# Designing a minibinder against FlgN

An arginine at the end of a helix, just ahead of a loop bearing a leucine and more arginines, marks this site on the bacterial flagellar protein FlgN. A neighboring helix adds a strip of hydrophobic side chains.

Target sequence: MITTKKTAQDILQEELLKERIAVLTRASERLTQALDTLKGIEAGIDEDMALLKAQGESPEFFGPEYRHRAKLISGVNEKIDQFNTAREYAEVRMYYLIVTREALGLRRHQRIEEFYRIPPRKQRLVER

Starting binder, 64 residues: QINIFEIAVAQGMSPEQLELLFDDAPSDDVIERAVDVYLKKSKNEADKKKVIKIFERVLKRRAQ

Modelled complex:
Amino acid sequence: MITTKKTAQDILQEELLKERIAVLTRASERLTQALDTLKGIEAGIDEDMALLKAQGESPEFFGPEYRHRAKLISGVNEKIDQFNTAREYAEVRMYYLIVTREALGLRRHQRIEEFYRIPPRKQRLVER
Amino acid sequence: QINIFEIAVAQGMSPEQLELLFDDAPSDDVIERAVDVYLKKSKNEADKKKVIKIFERVLKRRAQ
Repeated sequence: MITTKKTAQDILQEELLKERIAVLTRASERLTQALDTLKGIEAGIDEDMALLKAQGESPEFFGPEYRHRAKLISGVNEKIDQFNTAREYAEVRMYYLIVTREALGLRRHQRIEEFYRIPPRKQRLVER
Repeated sequence: QINIFEIAVAQGMSPEQLELLFDDAPSDDVIERAVDVYLKKSKNEADKKKVIKIFERVLKRRAQ
């Protein structure tokens, strides 16, 4: 508890700091949301990859379903493109978070990159 | 004096964000005061335990 009266200058300074901290909080939330989006896309890719693997292991996929496999590969590659685009957005949000932290005098960003680890780009499947 | 660490707690910054913020604290006393504010304000016992664990983790890291 502050034991002395606040001046008008103290009140204004406090409000400015509150706004800057709110900006930081929002920057962190937006990066978290970007990473959650990547998780969701990656889960969809993993599910489709499991279907492709099961197709190669099942005798029923040796028949006239080869065009179905090409559709699955194309669909996975679309999700990989979405993942890589979302990854670029997450990198932009990381940069913004770091800039916002520096404006507040926060300079230790090593843990930021470790905590908000952005996964590497994914390679498209070769169509066969 | 007003400090950004207590403001972050008062604005509801998550325990994970607070851990990242605390690494930049000018002293361990500043972290302790901010954690005390969090513990007095929070009604969620699981979150309190998480913040205490974060506090211990940060202090260990800063002692290096």

All structures here are computed, and every statement about binding is a prediction drawn from a modeled interface, not a measurement. Each trial alters the baseline, the best design up to that point.

## The second helix

True or false: L21V, in the binder's second helix, would boost predicted affinity for the target.

Prediction: True, affinity goes up. Leu21 and Val21 both rest against target Leu106, but with valine the backbone of binder Leu20 gains a hydrogen bond to target Arg101. The shorter side chain may let the helix settle closer. L21V enters the baseline.

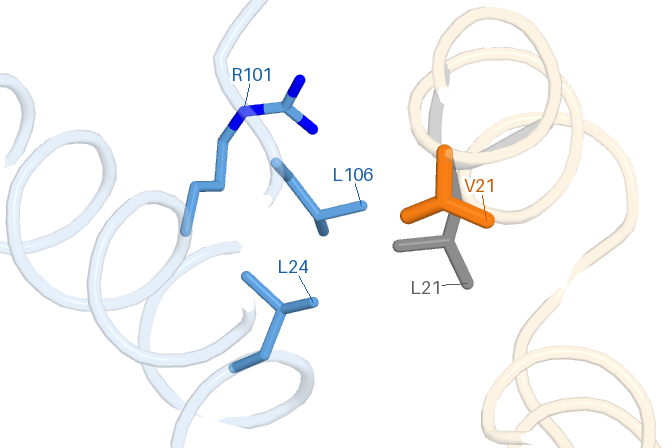
L21V near target Leu24, Arg101 and Leu106, with the old side chain gray, the new one orange and target residues blue. Throughout, dashed lines are the polar contacts of just the one model drawn; some don't hold up in repeat predictions, and the text doesn't count them.

True or false: compared with the baseline, E16Y changes predicted binding very little.

Prediction: False; binding deteriorates. Binder Glu16 lies against target Phe115, and tyrosine does the same without finding another partner. Losing a negative charge near an arginine-rich surface may be the cost. Glu16 stays.

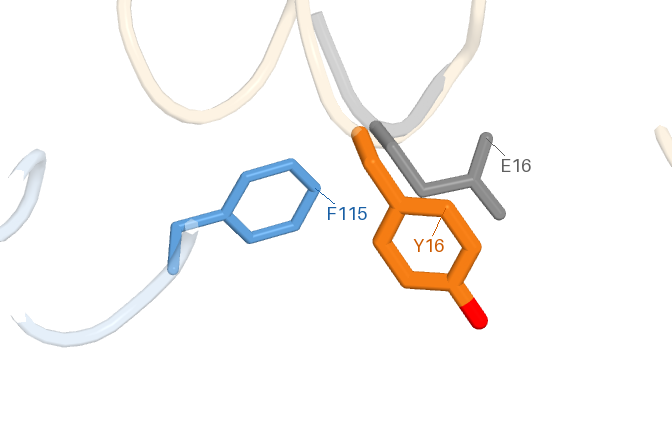
E16Y beside target Phe115.

## The first helix and the arginine patch

Following I4L and A10K, both in the first helix, how does the binder's predicted binding compare with the baseline's?

Prediction: It binds better. Binder residue 4 shifts its contact from target Leu17 to Ile21, while neither Ala10 nor Lys10 has a steady partner in this comparison. Elsewhere, binder Glu19 gains a salt bridge to target Arg111, and binder Ile2 loses touch with Leu17. Neither replacement can take the credit alone, and both are carried forward.

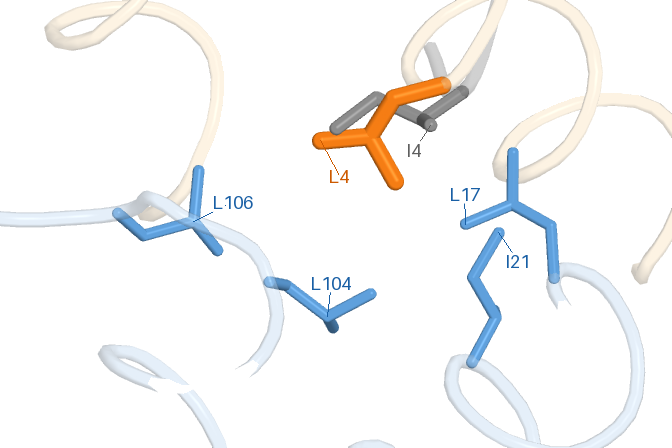
I4L among target Leu17, Ile21, Leu104 and Leu106.

How does R61Q, in the fourth helix, change predicted binding?

Prediction: It erodes binding severely. Binder Arg61 lies against target Arg111 despite their like charges. Glutamine makes no lasting contact, and binder Arg57 meets Arg111 instead. Arginines can stack their flat ends together, so this contact may be worth more than the repulsion costs. Arg61 stays.

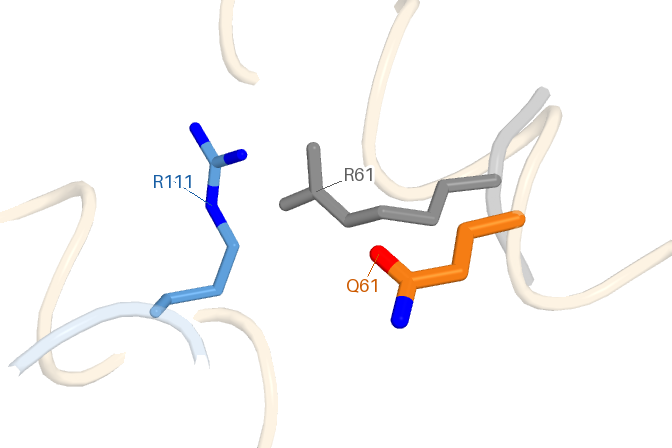
R61Q beside target Arg111.

## The amino terminus and the hydrophobic strip

How do Q1S and I7V together change predicted affinity?

Prediction: They probably raise it. At the binder's tip, Gln1 has no steady partner and Ser1 only grazes target Asp10. In the first helix, Ile7 touches target Glu14, Leu17, Lys18 and Ile21, whereas Val7 keeps Leu17 and Lys18. Binder Met13 now reaches Ile21, perhaps because valine leaves room, though the replacements are not tested separately. Both join the baseline.

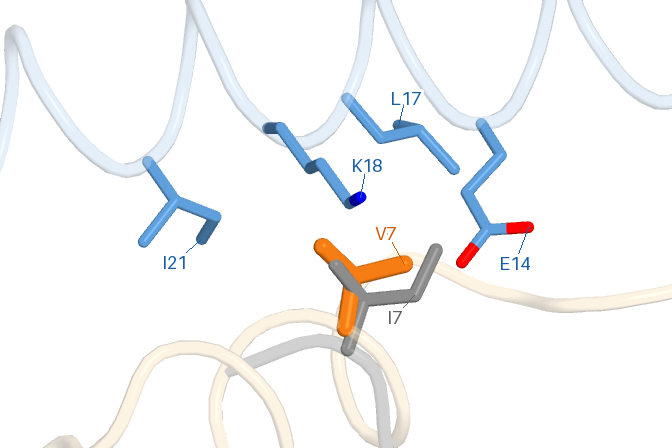
I7V near target Glu14, Leu17, Lys18 and Ile21.

True or false: N3S, just before the binder's first helix, would boost predicted affinity.

Prediction: True, affinity rises. Asparagine and serine each only brush target Leu17, so the contacts do not explain the gain. N3S is carried forward.

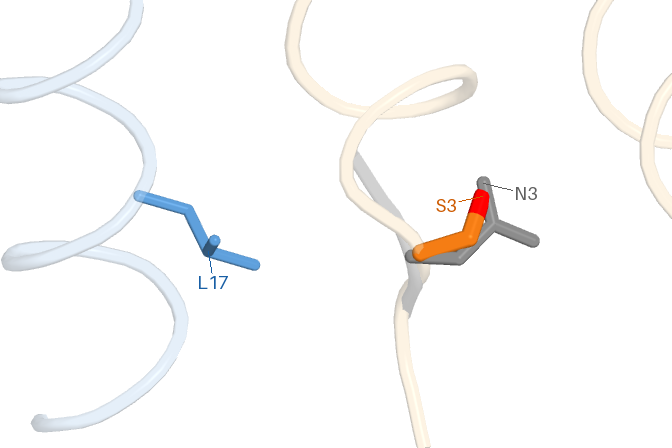
N3S beside target Leu17.

## The connecting loop and the second helix

True or false: compared with the baseline, Q17D changes predicted binding very little.

Prediction: False; binding deteriorates. Binder Gln17, in the second helix, lightly touches target Ser28 and Tyr116, while aspartate forms a hydrogen bond to Tyr116. That bond may not repay the cost of drawing a charged group out of water. Gln17 stays.

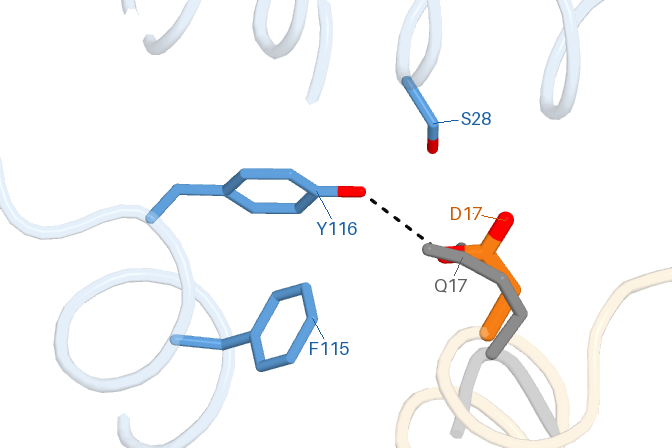
Q17D near target Ser28, Phe115 and Tyr116.

Following M13E, how does the binder's predicted binding compare with the baseline's?

Prediction: It binds far worse. Met13, in the loop between the binder's first two helices, nestles against target Ile21 and Leu24. With glutamate, no reliable bound arrangement emerges, plausibly because a charge is ill suited to that greasy surface. Met13 stays.

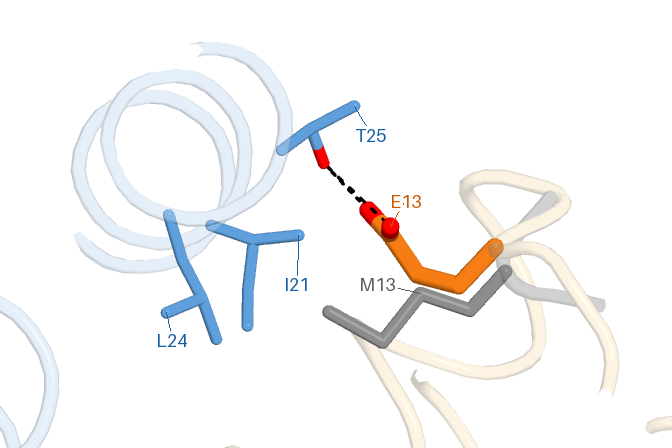
M13E near target Ile21, Leu24 and Thr25.

What do E16G and E19K, both in the second helix, do to predicted binding?

Prediction: They erode it severely. In the baseline, binder Glu16 leans on target Phe115 and Glu19 grazes Arg111; the variant cannot be placed on the target with confidence. Glycine tends to loosen helices, and lysine brings positive charge toward an arginine, so either could contribute. Neither is kept.

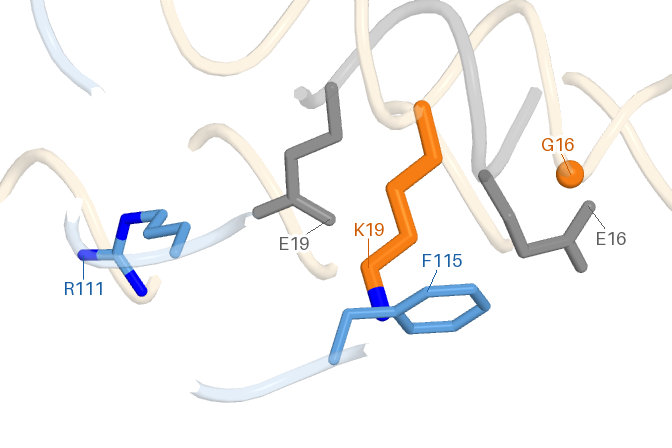
E16G and E19K near target Arg111 and Phe115.

How does M13Q change predicted affinity?

Prediction: It probably lowers it a great deal. Glutamine preserves binder Met13's contact with target Ile21 but loses Leu24. It is uncharged and close to methionine in length, which suggests that this spot needs hydrophobic character as well as reach. The baseline stands.

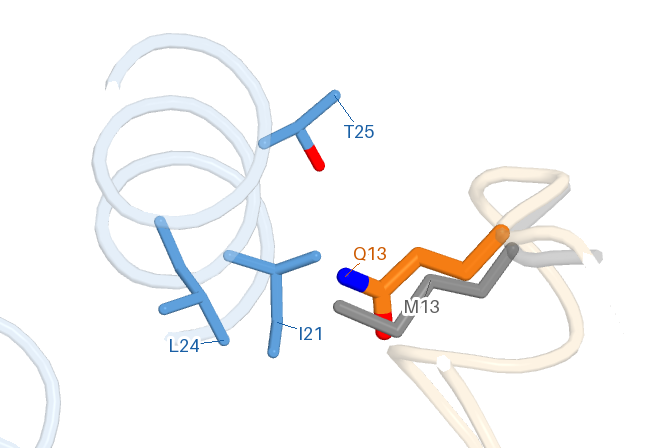
M13Q near target Ile21, Leu24 and Thr25.

## The arginine-rich face

True or false: D24E, in the binder's second helix, would boost predicted affinity.

Prediction: False; affinity drops steeply. Asp24 forms a salt bridge with target Arg101, touches Leu106 and Arg108, and hydrogen-bonds to the backbone of Arg107 and Arg108. Glutamate keeps all this and also lies against Arg107, while binder Gln17 gains a hydrogen bond to target Ser28.

However, binder Phe5 and Val21 both lose Leu106, and Leu20 loses its backbone bond to Arg101. The extra carbon seems to push the binder away from the target's loop. Asp24 stays.

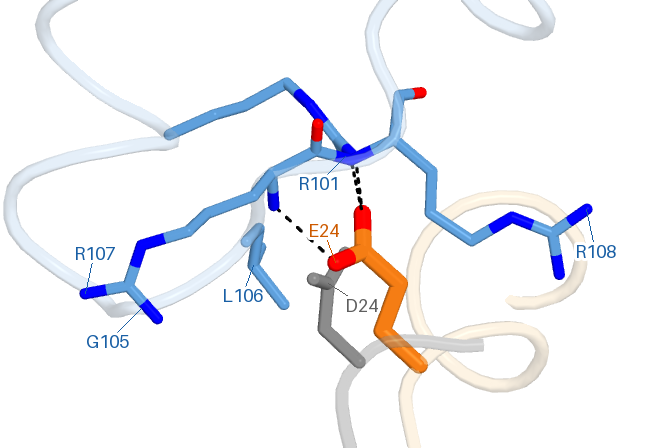
D24E among target Arg101, Gly105, Leu106, Arg107 and Arg108.

True or false: compared with the baseline, L20Q changes predicted binding very little.

Prediction: False; binding deteriorates sharply. Binder Leu20 fits against target Arg111, Ile112 and Phe115. Glutamine retains Ile112 and the backbone bond to Arg101, but gives up Arg111 and Phe115. A polar amide is probably a poor filler for this largely nonpolar hollow. Leu20 stays.

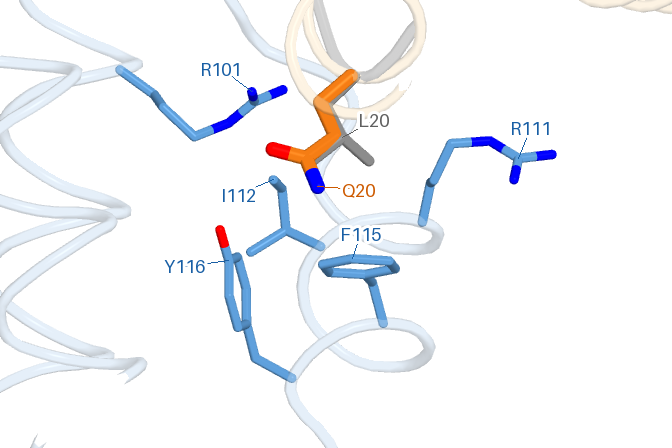
L20Q among target Arg101, Arg111, Ile112, Phe115 and Tyr116.

Following D23L, how does the binder's predicted binding compare with the baseline's?

Prediction: It binds worse. Binder Asp23 lies against target Arg108. Leucine touches both Arg108 and Arg111, and binder Arg61 gains a salt bridge to target Glu114. The added contacts apparently do not make up for removing a negative charge beside these arginines. Asp23 stays.

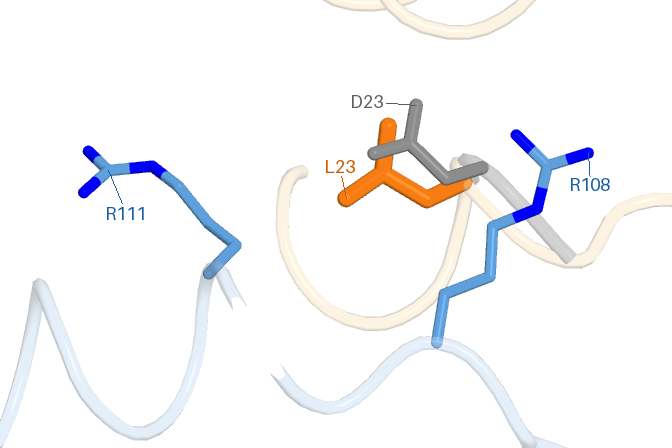
D23L near target Arg108 and Arg111.

Briefly, how does E19R change predicted binding?

Prediction: It erodes binding severely. Binder Glu19 makes only glancing contact with target Arg111, yet arginine here leaves the complex without a dependable arrangement. Charge acts at a distance, so repulsion is a likely cause, consistent with the earlier variant containing E19K. Glu19 stays.

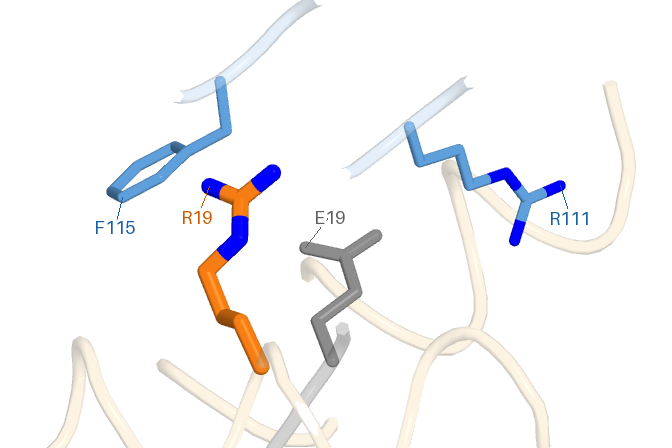
E19R near target Arg111 and Phe115.

## Across both faces of the site

How do A8F and E19K together change predicted affinity?

Prediction: They probably lower it greatly. In the baseline, Ala8 of the binder's first helix sits against target Ile21, and Glu19 is near Arg111. The variant has no trustworthy bound position. Phenylalanine may crowd Ile21, but the charge reversal could be enough by itself. Neither is kept.

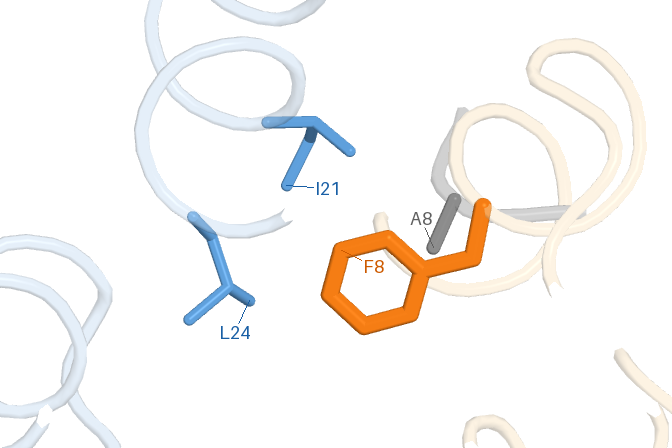
A8F near target Ile21 and Leu24.

True or false: M13I with E19R would boost predicted affinity.

Prediction: False; affinity falls sharply. No convincing complex forms to compare with binder Met13's hold on target Ile21 and Leu24, or Glu19's light touch on Arg111. E19R alone already has this effect, so the trial says little about isoleucine. The baseline stands.

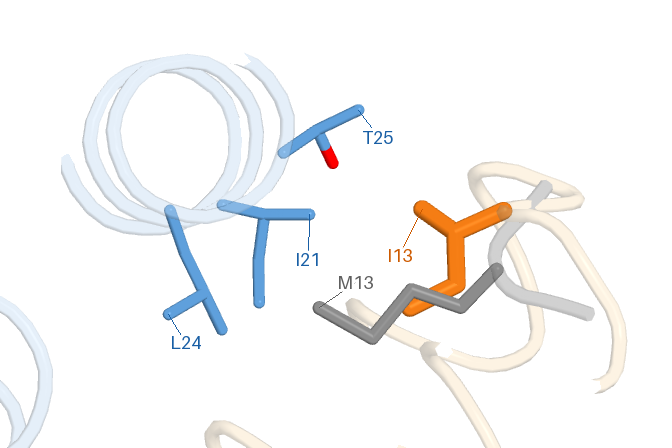
M13I near target Ile21, Leu24 and Thr25.

## Around the hydrophobic strip

True or false: compared with the baseline, F5L with M13Y changes predicted binding very little.

Prediction: False; binding deteriorates. Binder Phe5, in the first helix, reaches target Leu106, and leucine loses that contact. Tyr13 keeps methionine's partners, target Ile21 and Leu24, and adds a hydrogen bond to Thr25, while binder Val7 gains Ile21. The lost Leu106 contact may outweigh these gains, but the pair does not isolate a cause. Neither is kept.

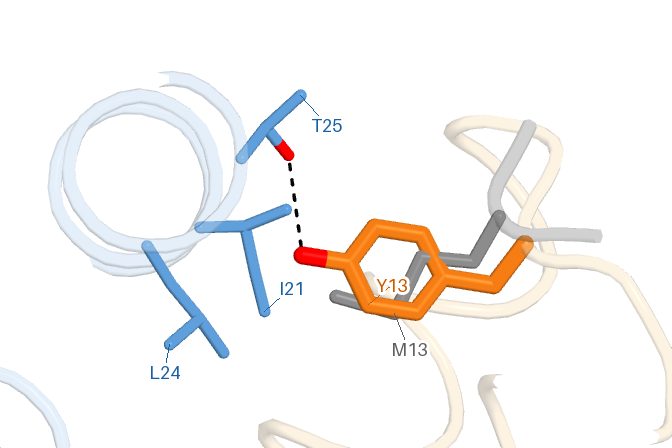
M13Y near target Ile21, Leu24 and Thr25.

Following S1N and L4W, how does the binder's predicted binding compare with the baseline's?

Prediction: It binds far worse. Binder residue 1 merely trades a faint contact with target Gln13 for one with Asp10. Trp4 keeps leucine's partners, target Leu17 and Ile21, and extends to Leu24, Leu104 and Leu106. Binder Val7 gains Ile21, but Phe5 loses Leu106 and Met13 loses Ile21. The large ring may displace its neighbors, although S1N could share the blame. The baseline stands.

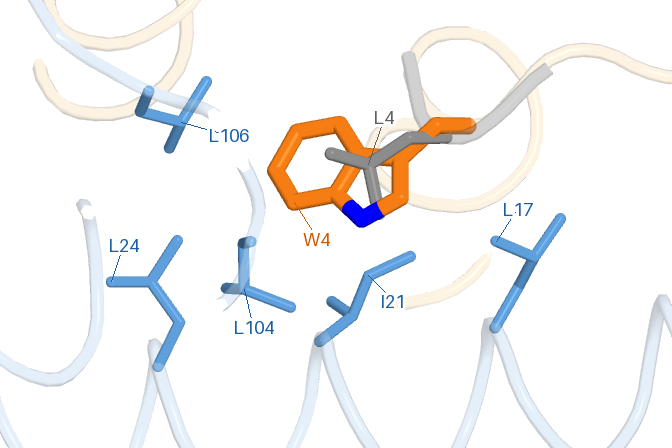
L4W among target Leu17, Ile21, Leu24, Leu104 and Leu106.

How do A8L and M13L change predicted binding?

Prediction: They erode it severely. Binder Leu8 touches target Ile21 as alanine does, but Leu13 only skims Ile21 and Thr25, losing methionine's contact with Leu24. Binder Val7 gains Ile21, while Leu4 loses target Leu17. Extra bulk at position 8, a poorer shape at 13, or both may unsettle the fit. Neither is kept.

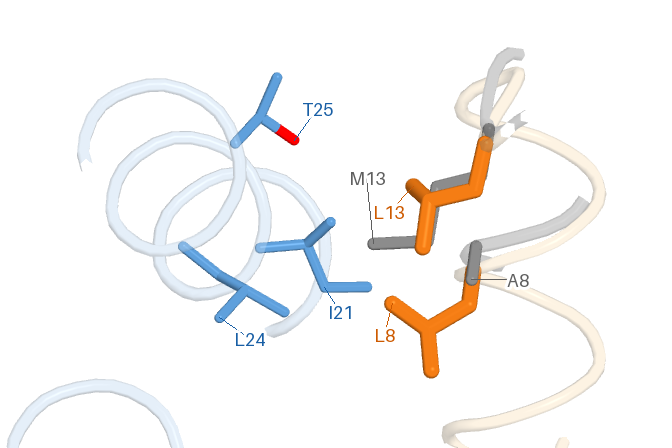
M13L and A8L near target Ile21, Leu24 and Thr25.

## The whole interface

The best design carries Q1S, N3S, I4L, I7V, A10K and L21V. It is predicted to bind far better than the starting binder, with a confidently modeled interface. In this complex, binder Lys10 forms a salt bridge with target Glu14, though it also lies near the like charge of target Lys6.

Final sequence: SISLFEVAVKQGMSPEQLELVFDDAPSDDVIERAVDVYLKKSKNEADKKKVIKIFERVLKRRAQ

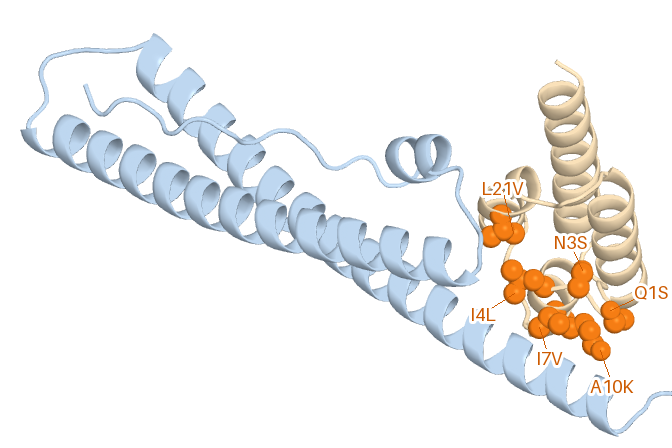
The final complex, with the target pale blue, the binder pale orange and side chains that differ from the start as orange spheres.

## What the predictions favor

Along the target's strip of Leu17, Ile21 and Leu24, the predictions favor closely fitted hydrophobic side chains: binder Leu4, Val7, Ala8 and the long, flexible Met13. Polar glutamine or glutamate at 13 is strongly disfavored. Variants with more bulk at 4 or 8 also fare poorly, although each carries a second replacement.

At the target's loop, they favor a short acid at binder position 24, pairing with Arg101 and bonding to the backbone, while Phe5 and a compact Val21 cover target Leu106. Hydrophobic Leu20 fills the space by target Ile112 and Phe115. Acids at binder positions 16, 19 and 23 suit the arginine-rich surroundings, yet Arg61 is worth keeping against target Arg111. Serine is preferred to asparagine at 3, and glutamine to aspartate at 17.

The changes to avoid are positive charge at 19, a longer acid at 24, polar side chains in the hydrophobic contacts at 13 and 20, and added bulk that gains contacts at its neighbors' expense.